The starting design is a minibinder of 81 residues, modelled against an F5/8 type C domain-containing protein from Bacteroidota, possibly just one domain of it.

Target: MNVTKYFPAVLLLFLLPFGFSGCKSSDPLAGTGDHYACNGTNPFWKLDISTEKISFELLSGEKEIYPYKAPVTSDNRKLFVTSREVDDGKSWLKISIEESSCFNSVAGKKFPFKVEVDKDGELFYGCGE

Starting binder: MSEFKIEKEKQGKAYLLTVTNLDNGRPAPIYVQFDEKKKVWKANVALLIGGMIHFPKKIEAKTEKEAVDEALEYVKKFLNQ

Predicted complex (target, then binder):
């Protein structure tokens, strides 16, 4: 039995509903090249987002590397959701980056983004750029 | 040479040292803990550089004093600049 004989007909039927070409993005990964450097002070933590990887680090711990996943964007927010394998299952990292003025009083510096990190249910707040 | 204030805050079995240069108010935290797996003392340093938090130095040593002394020396040199 030759499976290739059925692909053309079925594929053509699936393609007709998607004939609305070129309305939005020409690249399904458009907007995924953003880079963010984020940090907080209570506790001290760092988060770096790039298309190669996402890294989260507590001053009290070690740097943890998560795979990059493209964010969901809504209004002035981007939501990143990623995970990595650990001994007892998965560690989840959920990151909200909001385009909103953020003051880091320890650094004495104003940042363009408010950042919230949810790491396995523990919340971390800070600023980013 | 600047004067420094060192404040200690216990965090379970670990503790946070906050070193502050009293002349310019610049702070640098050091997180100190014993790593039971490696059987070493750790002192992890944070610095503010260009308004961003960096973790430039992680020290491991056989004794608490060695780890802390090395971290303090590193931080005081930076805060004096």
């Amino acid at each position: 039995m030759n499976v290739t004989k059925y692909f053309p007909a079925v594929l053509l039927l699936f393609l007709l509903p998607f004939g609305f070409s070129g309305c939005k993005s020409s690249d399904p990964l458009a907007g995924t090249g953003d880079h963010y450097a984020c940090n907080g002070t209570n506790p001290f933590w760092k988060l770096d987002i790039s298309t190669e990887k996402i890294s989260f680090e507590l001053l009290s711990g070690e740097k943890e590397i998560y795979p990059y996943k493209a964010p969901v964007t809504s209004d002035n927010r981007k939501l990143f959701v990623t995970s990595r394998e650990v001994d007892d299952g998965k560690s989840w990292l959920k990151i909200s980056i909001e385009e909103s003025s953020c003051f880091n009083s320890v650094a004495g510096k104003k940042f363009p983004f408010k950042v919230e990190v949810d790491k396995d249910g523990e919340l971390f707040y800070g600023c980013g750029e | 040479m600047s004067e420094f204030k060192i404040e200690k805050e216990k965090q379970g079995k670990a503790y946070l040292l906050t070193v502050t240069n009293l002349d310019n108010g610049r702070p640098a935290p050091i997180y100190v803990q014993f790593d039971e797996k490696k059987k070493v003392w750790k002192a992890n340093v944070a610095l503010l550089i260009g308004g961003m938090i960096h973790f430039p130095k992680k020290i491991e040593a056989k004794t608490e004093k060695e780890a802390v002394d090395e971290a303090l020396e590193y931080v005081k040199k930076f805060l004096n600049q």

The binder meets the target mainly through its strands. Binder Phe55 reaches from a loop into a patch formed by target Phe44, Trp45, Lys46, Glu57, Leu58 and Leu59. Binder Pro29, Tyr31 and Ala46 also rest on Leu59, while binder Leu48, Met52 and Ile53 extend the interface toward target Val106, Phe111 and Asn39. Polar contacts include salt bridges from binder Lys58 to target Glu57 and Glu62.

Every structure and outcome here is computed, and no binding has been measured. Each step substitutes binder residues in the working design, the best so far, and is compared with it.

## Step 1: positions 48 and 51

Leucine 48 goes to isoleucine and glycine 51 to valine, and the modelled interface deteriorates sharply. Val51 packs against target Ala107, Lys109 and Phe111, which glycine only grazed. However, Ile48 keeps target Val106 without Ala107, and binder Met52 loses Phe111. The loop may need glycine's flexibility, but either substitution could be responsible. Neither is kept.

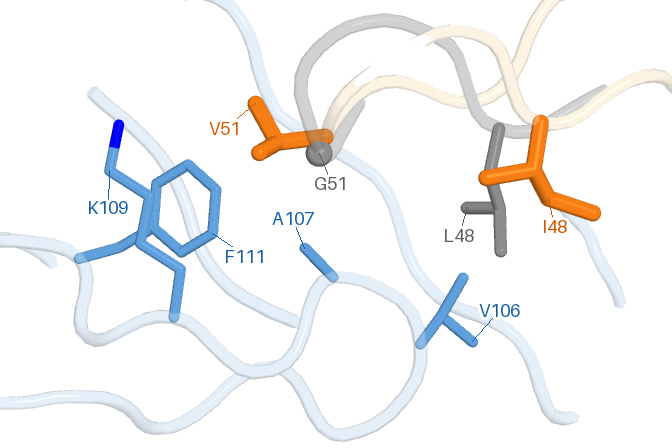
Glycine 51 to valine and leucine 48 to isoleucine, with old side chains gray, new ones orange, and target Val106, Ala107, Lys109 and Phe111 blue. Only one of the repeated predictions is pictured each time, with dashes for its possible hydrogen bonds; the text follows the consensus of the predictions, so the two can differ.

## Step 2: position 27

Changing proline 27 to asparagine is predicted to be deleterious. Neither residue holds a steady contact with the target, yet binder Pro29 loses target Leu59 and binder Leu48 loses Val106. Proline stays, its rigid ring perhaps helping to position the third strand.

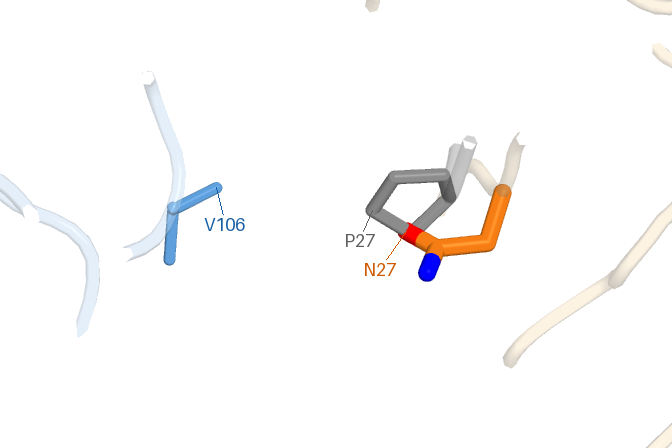
Proline 27 to asparagine, shown with target Val106.

## Step 3: positions 16 and 51

With leucine 16 to tyrosine and glycine 51 to isoleucine, the modelled interaction gets much weaker. Leu16 only brushed target Leu59, whereas Tyr16 packs on Phe44 and hydrogen-bonds to its backbone. Ile51 packs on target Lys109. Elsewhere, binder Pro29, Gln33 and Leu48 lose their contacts with Leu59, Ser60 and Val106, respectively. The added bulk may shift the binder, and the pair is dropped.

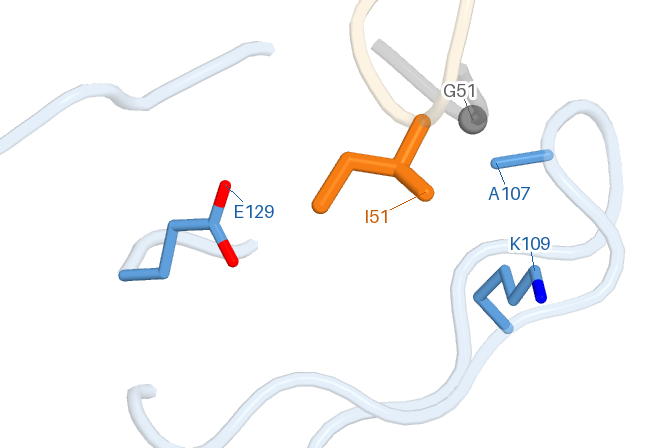
Glycine 51 to isoleucine near target Ala107, Lys109 and Glu129.

## Step 4: positions 33 and 70

Glutamine 33 becomes serine and glutamate 70 becomes lysine, and the modelled interface improves. The contacts do not explain why. Ser33 gives up glutamine's hydrogen bond to the backbone of target Ser60, and position 70, on the helix, has no lasting target contact before or after. Both substitutions enter the working design, with their separate contributions unknown.

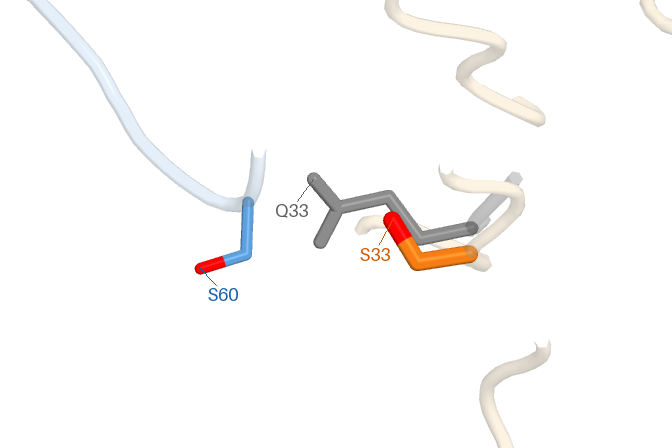
Glutamine 33 to serine beside target Ser60.

## Step 5: positions 48 and 52

Leucine 48 to alanine, together with methionine 52 to tyrosine, is predicted to be strongly deleterious. Alanine hardly reaches target Val106 and Ala107, where leucine packed. Tyr52 trades methionine's packing on target Ala37, Asn39 and Phe111 for hydrogen bonds to Lys109 and Glu129 and packing on the latter. Binder Lys58 also loses Glu62. The new polar contacts apparently cannot repay these losses, and both substitutions are discarded.

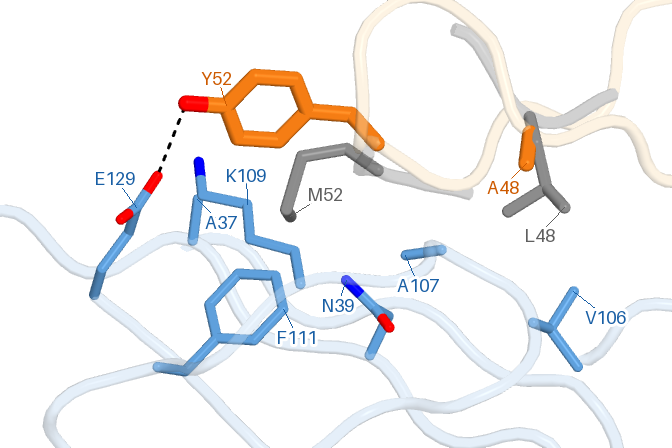
Methionine 52 to tyrosine and leucine 48 to alanine, with target Ala37, Val106, Ala107, Phe111 and Glu129 among the residues drawn.

## Step 6: position 46

When alanine 46 becomes leucine, the modelled interface deteriorates markedly. Leucine keeps target Leu59 and adds Phe44, but binder Pro29 loses Leu59, Met52 loses Asn39, and Lys58 loses Glu62. Such scattered losses suggest that the larger side chain props the surfaces apart. Alanine remains.

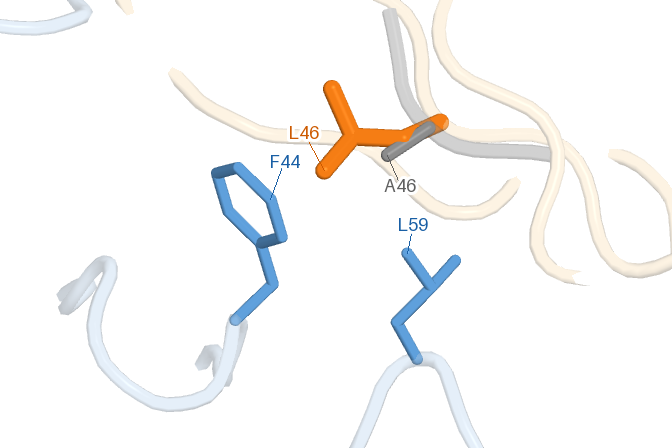
Alanine 46 to leucine against target Phe44 and Leu59.

## Step 7: position 54

Histidine 54 to glutamate is predicted to be neutral. Glutamate forms a salt bridge with target Lys46, which histidine scarcely contacted, while binder Leu48 loses Val106 and Met52 loses Asn39. The gain and losses may cancel, particularly as charges pay a price for shedding water. The working design keeps histidine.

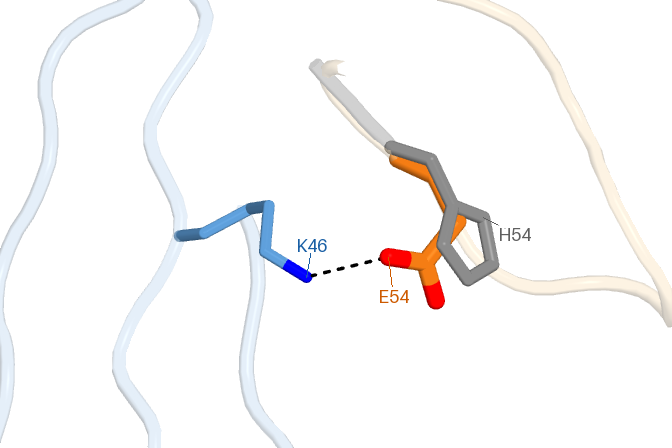
Histidine 54 to glutamate beside target Lys46.

## Step 8: positions 16 and 52

Leucine 16 changes to tyrosine and methionine 52 to histidine, and the modelled interaction gets weaker. This time Tyr16 packs on target Leu59. His52 retains Phe111, packs on Glu129 and hydrogen-bonds to Lys109 and Glu129, but gives up Ala37 and Asn39. Binder Leu48 loses Ala107. As in step 5, a ring at 52 turns toward charged partners, though its effect is not isolated. Neither substitution goes forward.

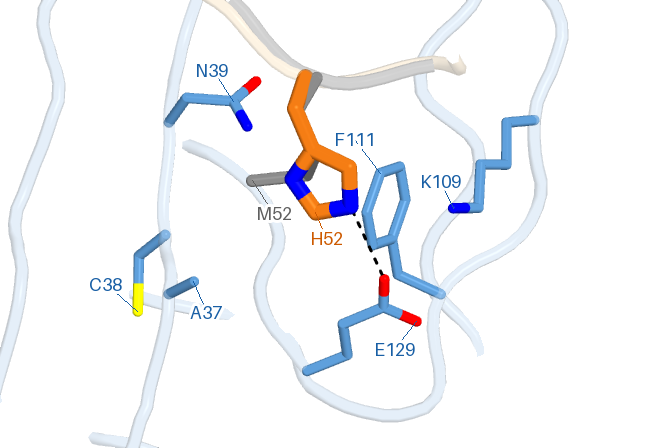
Methionine 52 to histidine, with target Ala37, Asn39, Lys109, Phe111 and Glu129.

## Step 9: positions 16 and 55

Combining leucine 16 to lysine with phenylalanine 55 to isoleucine makes the modelled interface deteriorate severely. The binder has no reliable placement, so new contacts cannot be read. Phe55 made extensive contact and Leu16 very little, which makes the missing ring the likelier cause, although lysine may contribute. The pair is set aside.

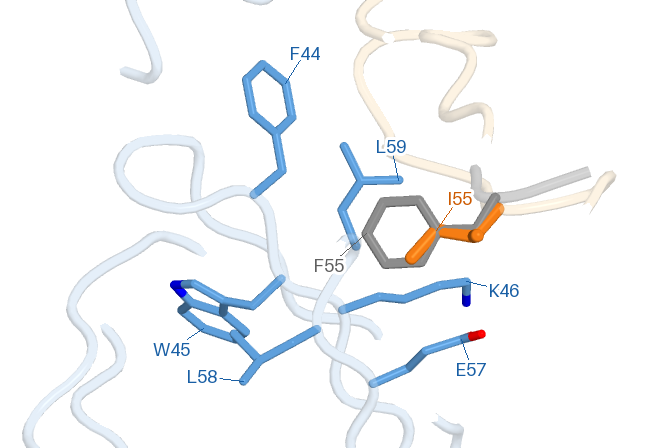
Phenylalanine 55 to isoleucine, with target Phe44, Trp45, Lys46, Glu57, Leu58 and Leu59.

## Step 10: position 55

On its own, phenylalanine 55 to arginine is predicted to be highly deleterious. Again the model cannot place the binder with confidence. Target Glu57 might seem a natural partner for arginine, but this patch probably needs a flat, nonpolar group against Phe44, Leu59 and the aliphatic parts of its charged residues. Phenylalanine is retained.

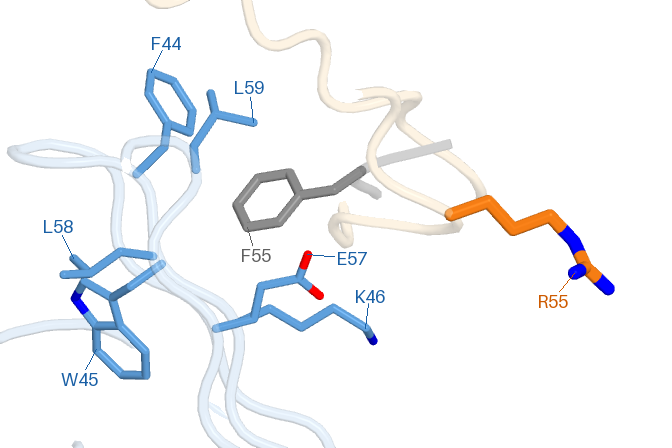
Phenylalanine 55 to arginine at the target patch that includes Phe44, Lys46, Glu57 and Leu59.

## Step 11: position 53

With isoleucine 53 changed to phenylalanine, the modelled interaction gets stronger. Isoleucine packed on target Asn39 and Phe44, while the ring lies on Thr41, Phe44 and Val106. Binder Met52 gains Cys38, and Leu48 lets go of Val106. The longer side chain appears to span the space between the target loops bearing Phe44 and Val106. Phe53 joins the working design.

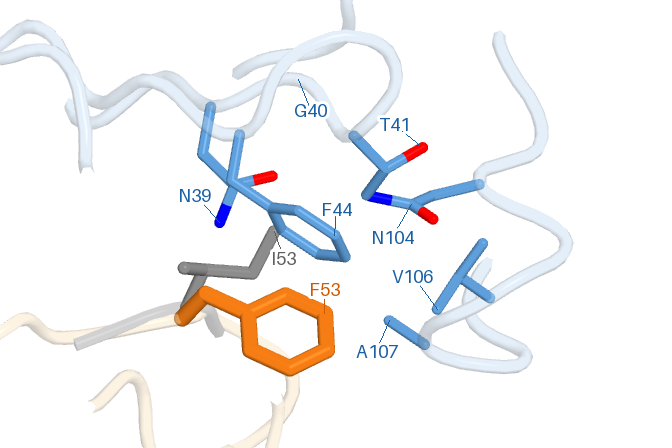
Isoleucine 53 to phenylalanine among target residues including Asn39, Thr41, Phe44 and Val106.

## Step 12: position 55

Replacing phenylalanine 55 with leucine makes the modelled interaction far weaker. Leucine still touches target Lys46, Glu57 and Leu59, but not Phe44, Trp45 or Leu58. Taken with the isoleucine and arginine variants, this suggests that the site needs the ring's size and shape as well as its hydrophobicity. Phe55 stays.

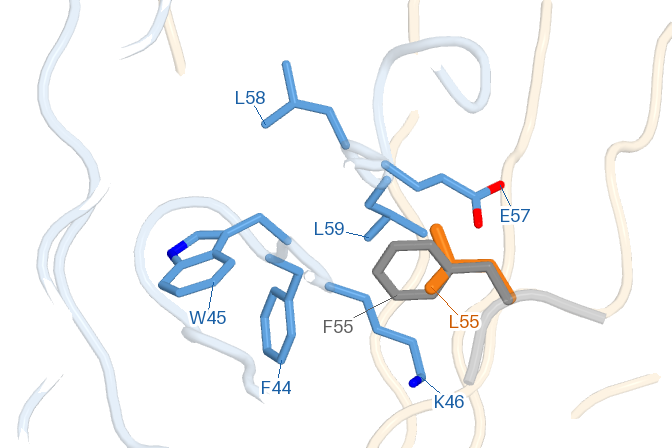
Phenylalanine 55 to leucine, with target Phe44, Trp45, Lys46, Glu57, Leu58 and Leu59.

## Step 13: position 31

Tyrosine 31 goes to isoleucine, and the modelled interface deteriorates greatly. Both residues pack on target Leu59 and Ser60, so the contacts offer no explanation. A broad ring may simply cover this loop better than a branched chain does. The working design keeps tyrosine.

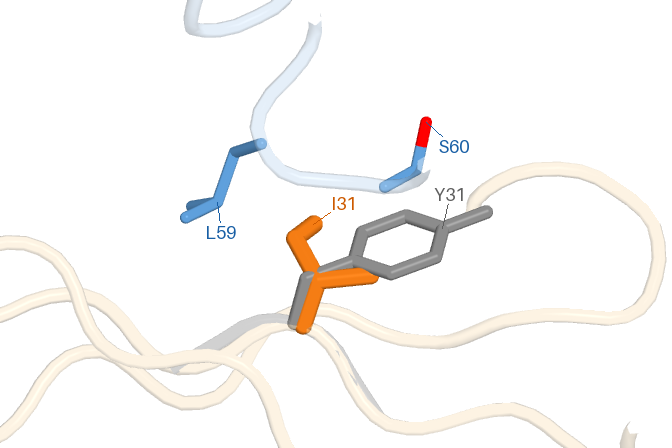
Tyrosine 31 to isoleucine over target Leu59 and Ser60.

## Step 14: position 29

Proline 29 to tryptophan is predicted to be beneficial. Proline was packing only on target Phe44, and the indole reaches both Phe44 and Val106. Binder Phe53 also gains packing on Asn39 and a backbone hydrogen bond to target Lys46. The two rings plausibly form a hydrophobic cluster that settles the binder against the target. Trp29 is carried forward.

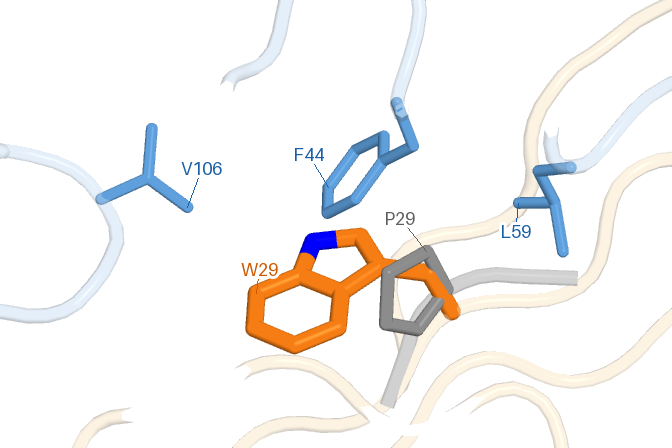
Proline 29 to tryptophan near target Phe44, Leu59 and Val106.

## Step 15: position 53

Changing phenylalanine 53 to leucine leaves the modelled interface essentially unchanged. Leucine keeps target Asn39 and Phe44 but loses Gly40, Thr41, Val106 and the backbone bond to Lys46, and binder Met52 loses Asn39. With Trp29 now covering Val106, the ring at 53 may matter less. Phenylalanine stays in the working design.

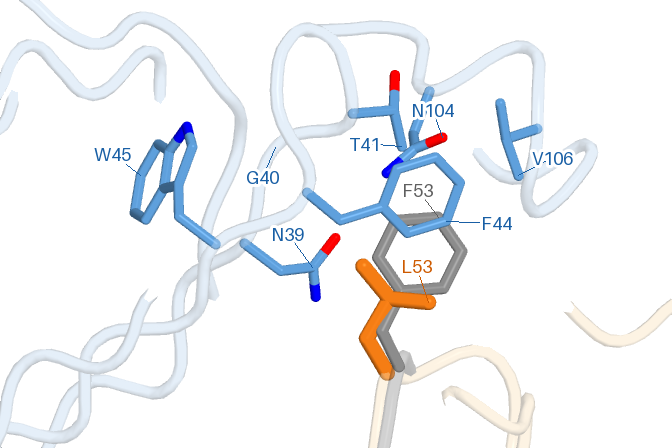
Phenylalanine 53 to leucine, with target Asn39, Gly40, Thr41, Phe44 and Val106.

## Step 16: position 16

Leucine 16 becomes tryptophan, and the modelled interaction gets much weaker. Tryptophan packs on target Phe44 and Leu59, which leucine only skimmed, and binder Ala46 gains Phe44. Binder Lys58, however, loses its salt bridge to Glu62. A large ring here may tilt the binder, which would also fit the tyrosine variants. Leucine is kept.

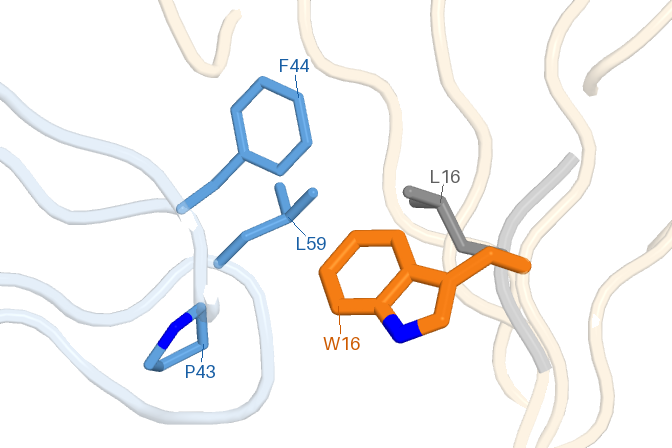
Leucine 16 to tryptophan beside target Pro43, Phe44 and Leu59.

## Step 17: positions 46 and 52

Alanine 46 to isoleucine, paired with methionine 52 to tyrosine, is predicted to be very deleterious. Ile46 adds target Phe44 to its Leu59 contact. Tyr52 packs on Phe111 and Glu129 and hydrogen-bonds to the latter, abandoning Ala37 and Asn39. The bridge from binder Lys58 to Glu62 is lost again. Either substitution could be costly, and neither is adopted.

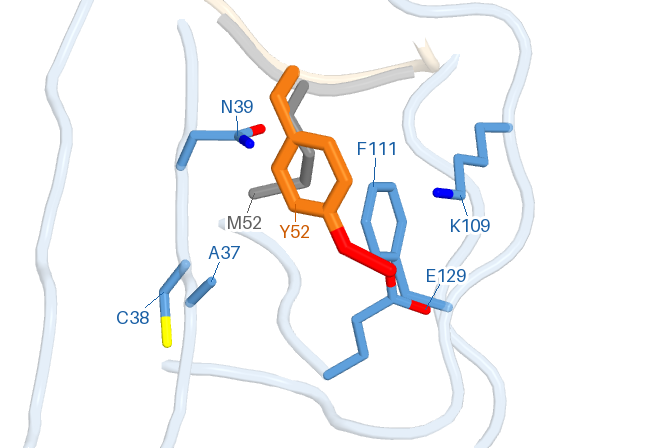
Methionine 52 to tyrosine, shown with target Ala37, Asn39, Phe111 and Glu129.

## Step 18: position 46

Alanine 46 changes to valine, and the modelled interface deteriorates substantially. Like leucine and isoleucine, valine touches target Phe44 as well as Leu59, while binder Lys58 parts from Glu62. Even this modest enlargement seems too much for the space, so alanine remains.

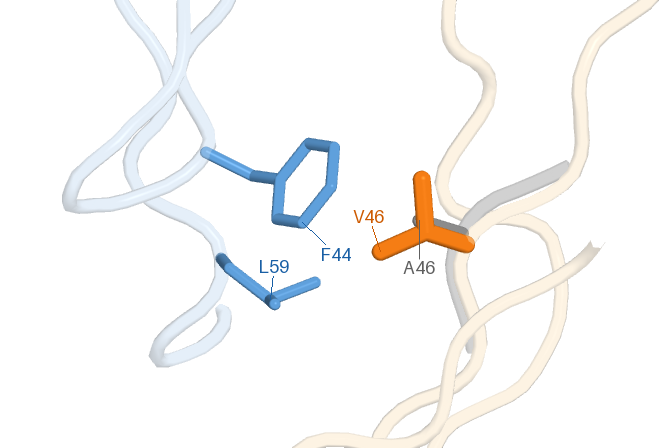
Alanine 46 to valine against target Phe44 and Leu59.

## Step 19: positions 46 and 53

With alanine 46 to tyrosine and phenylalanine 53 to leucine, the modelled interaction gets far weaker. No dependable binding pose emerges. Leu53 alone was neutral in this same working design, so Tyr46 is the probable cause, consistent with crowding at that position. Both are dropped.

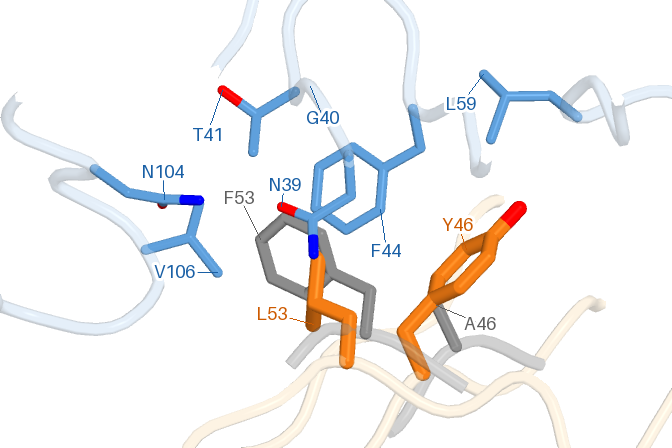
Phenylalanine 53 to leucine and alanine 46 to tyrosine, with target Asn39, Thr41, Phe44, Leu59 and Val106.

## The final design

The best design overall is the one from step 14, carrying Trp29, Ser33, Phe53 and Lys70. Its interface is confidently modelled and is predicted to be much better than the starting one.

Final binder: MSEFKIEKEKQGKAYLLTVTNLDNGRPAWIYVSFDEKKKVWKANVALLIGGMFHFPKKIEAKTEKEAVDKALEYVKKFLNQ

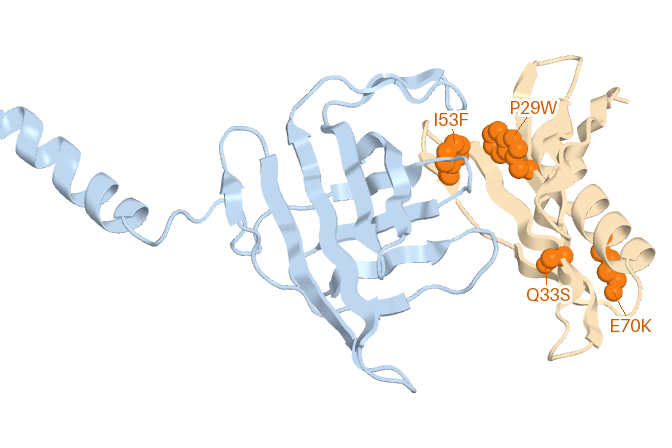
The final complex, with the target pale blue, the binder pale orange and the side chains that differ from the start as orange spheres.

## What the target wants

The predictions favor aromatic packing around target Phe44, Leu59 and Val106. Binder position 55 needs its phenylalanine, position 31 prefers tyrosine to isoleucine over Leu59 and Ser60, and tryptophan at 29 links Phe44 with Val106. Position 53 takes phenylalanine or, with Trp29 present, leucine about equally well. Position 46, facing Leu59, should stay as small as alanine.

Around this core, the favored design keeps binder Asn44 hydrogen-bonded to the Leu59 backbone, Gly50 bonded through its backbone to target Lys109, and Lys58 paired with Glu57 and Glu62. Pro27 is worth preserving too. So are Leu48, Gly51 and Met52, though these were only changed alongside other substitutions.

The models argue against enlarging position 46, placing a large ring at 16, or putting a charged or aliphatic side chain at 55. Extra contacts are no guarantee of a better predicted interface, since several substitutions that added them also disturbed existing ones, notably the salt bridge from binder Lys58 to target Glu62.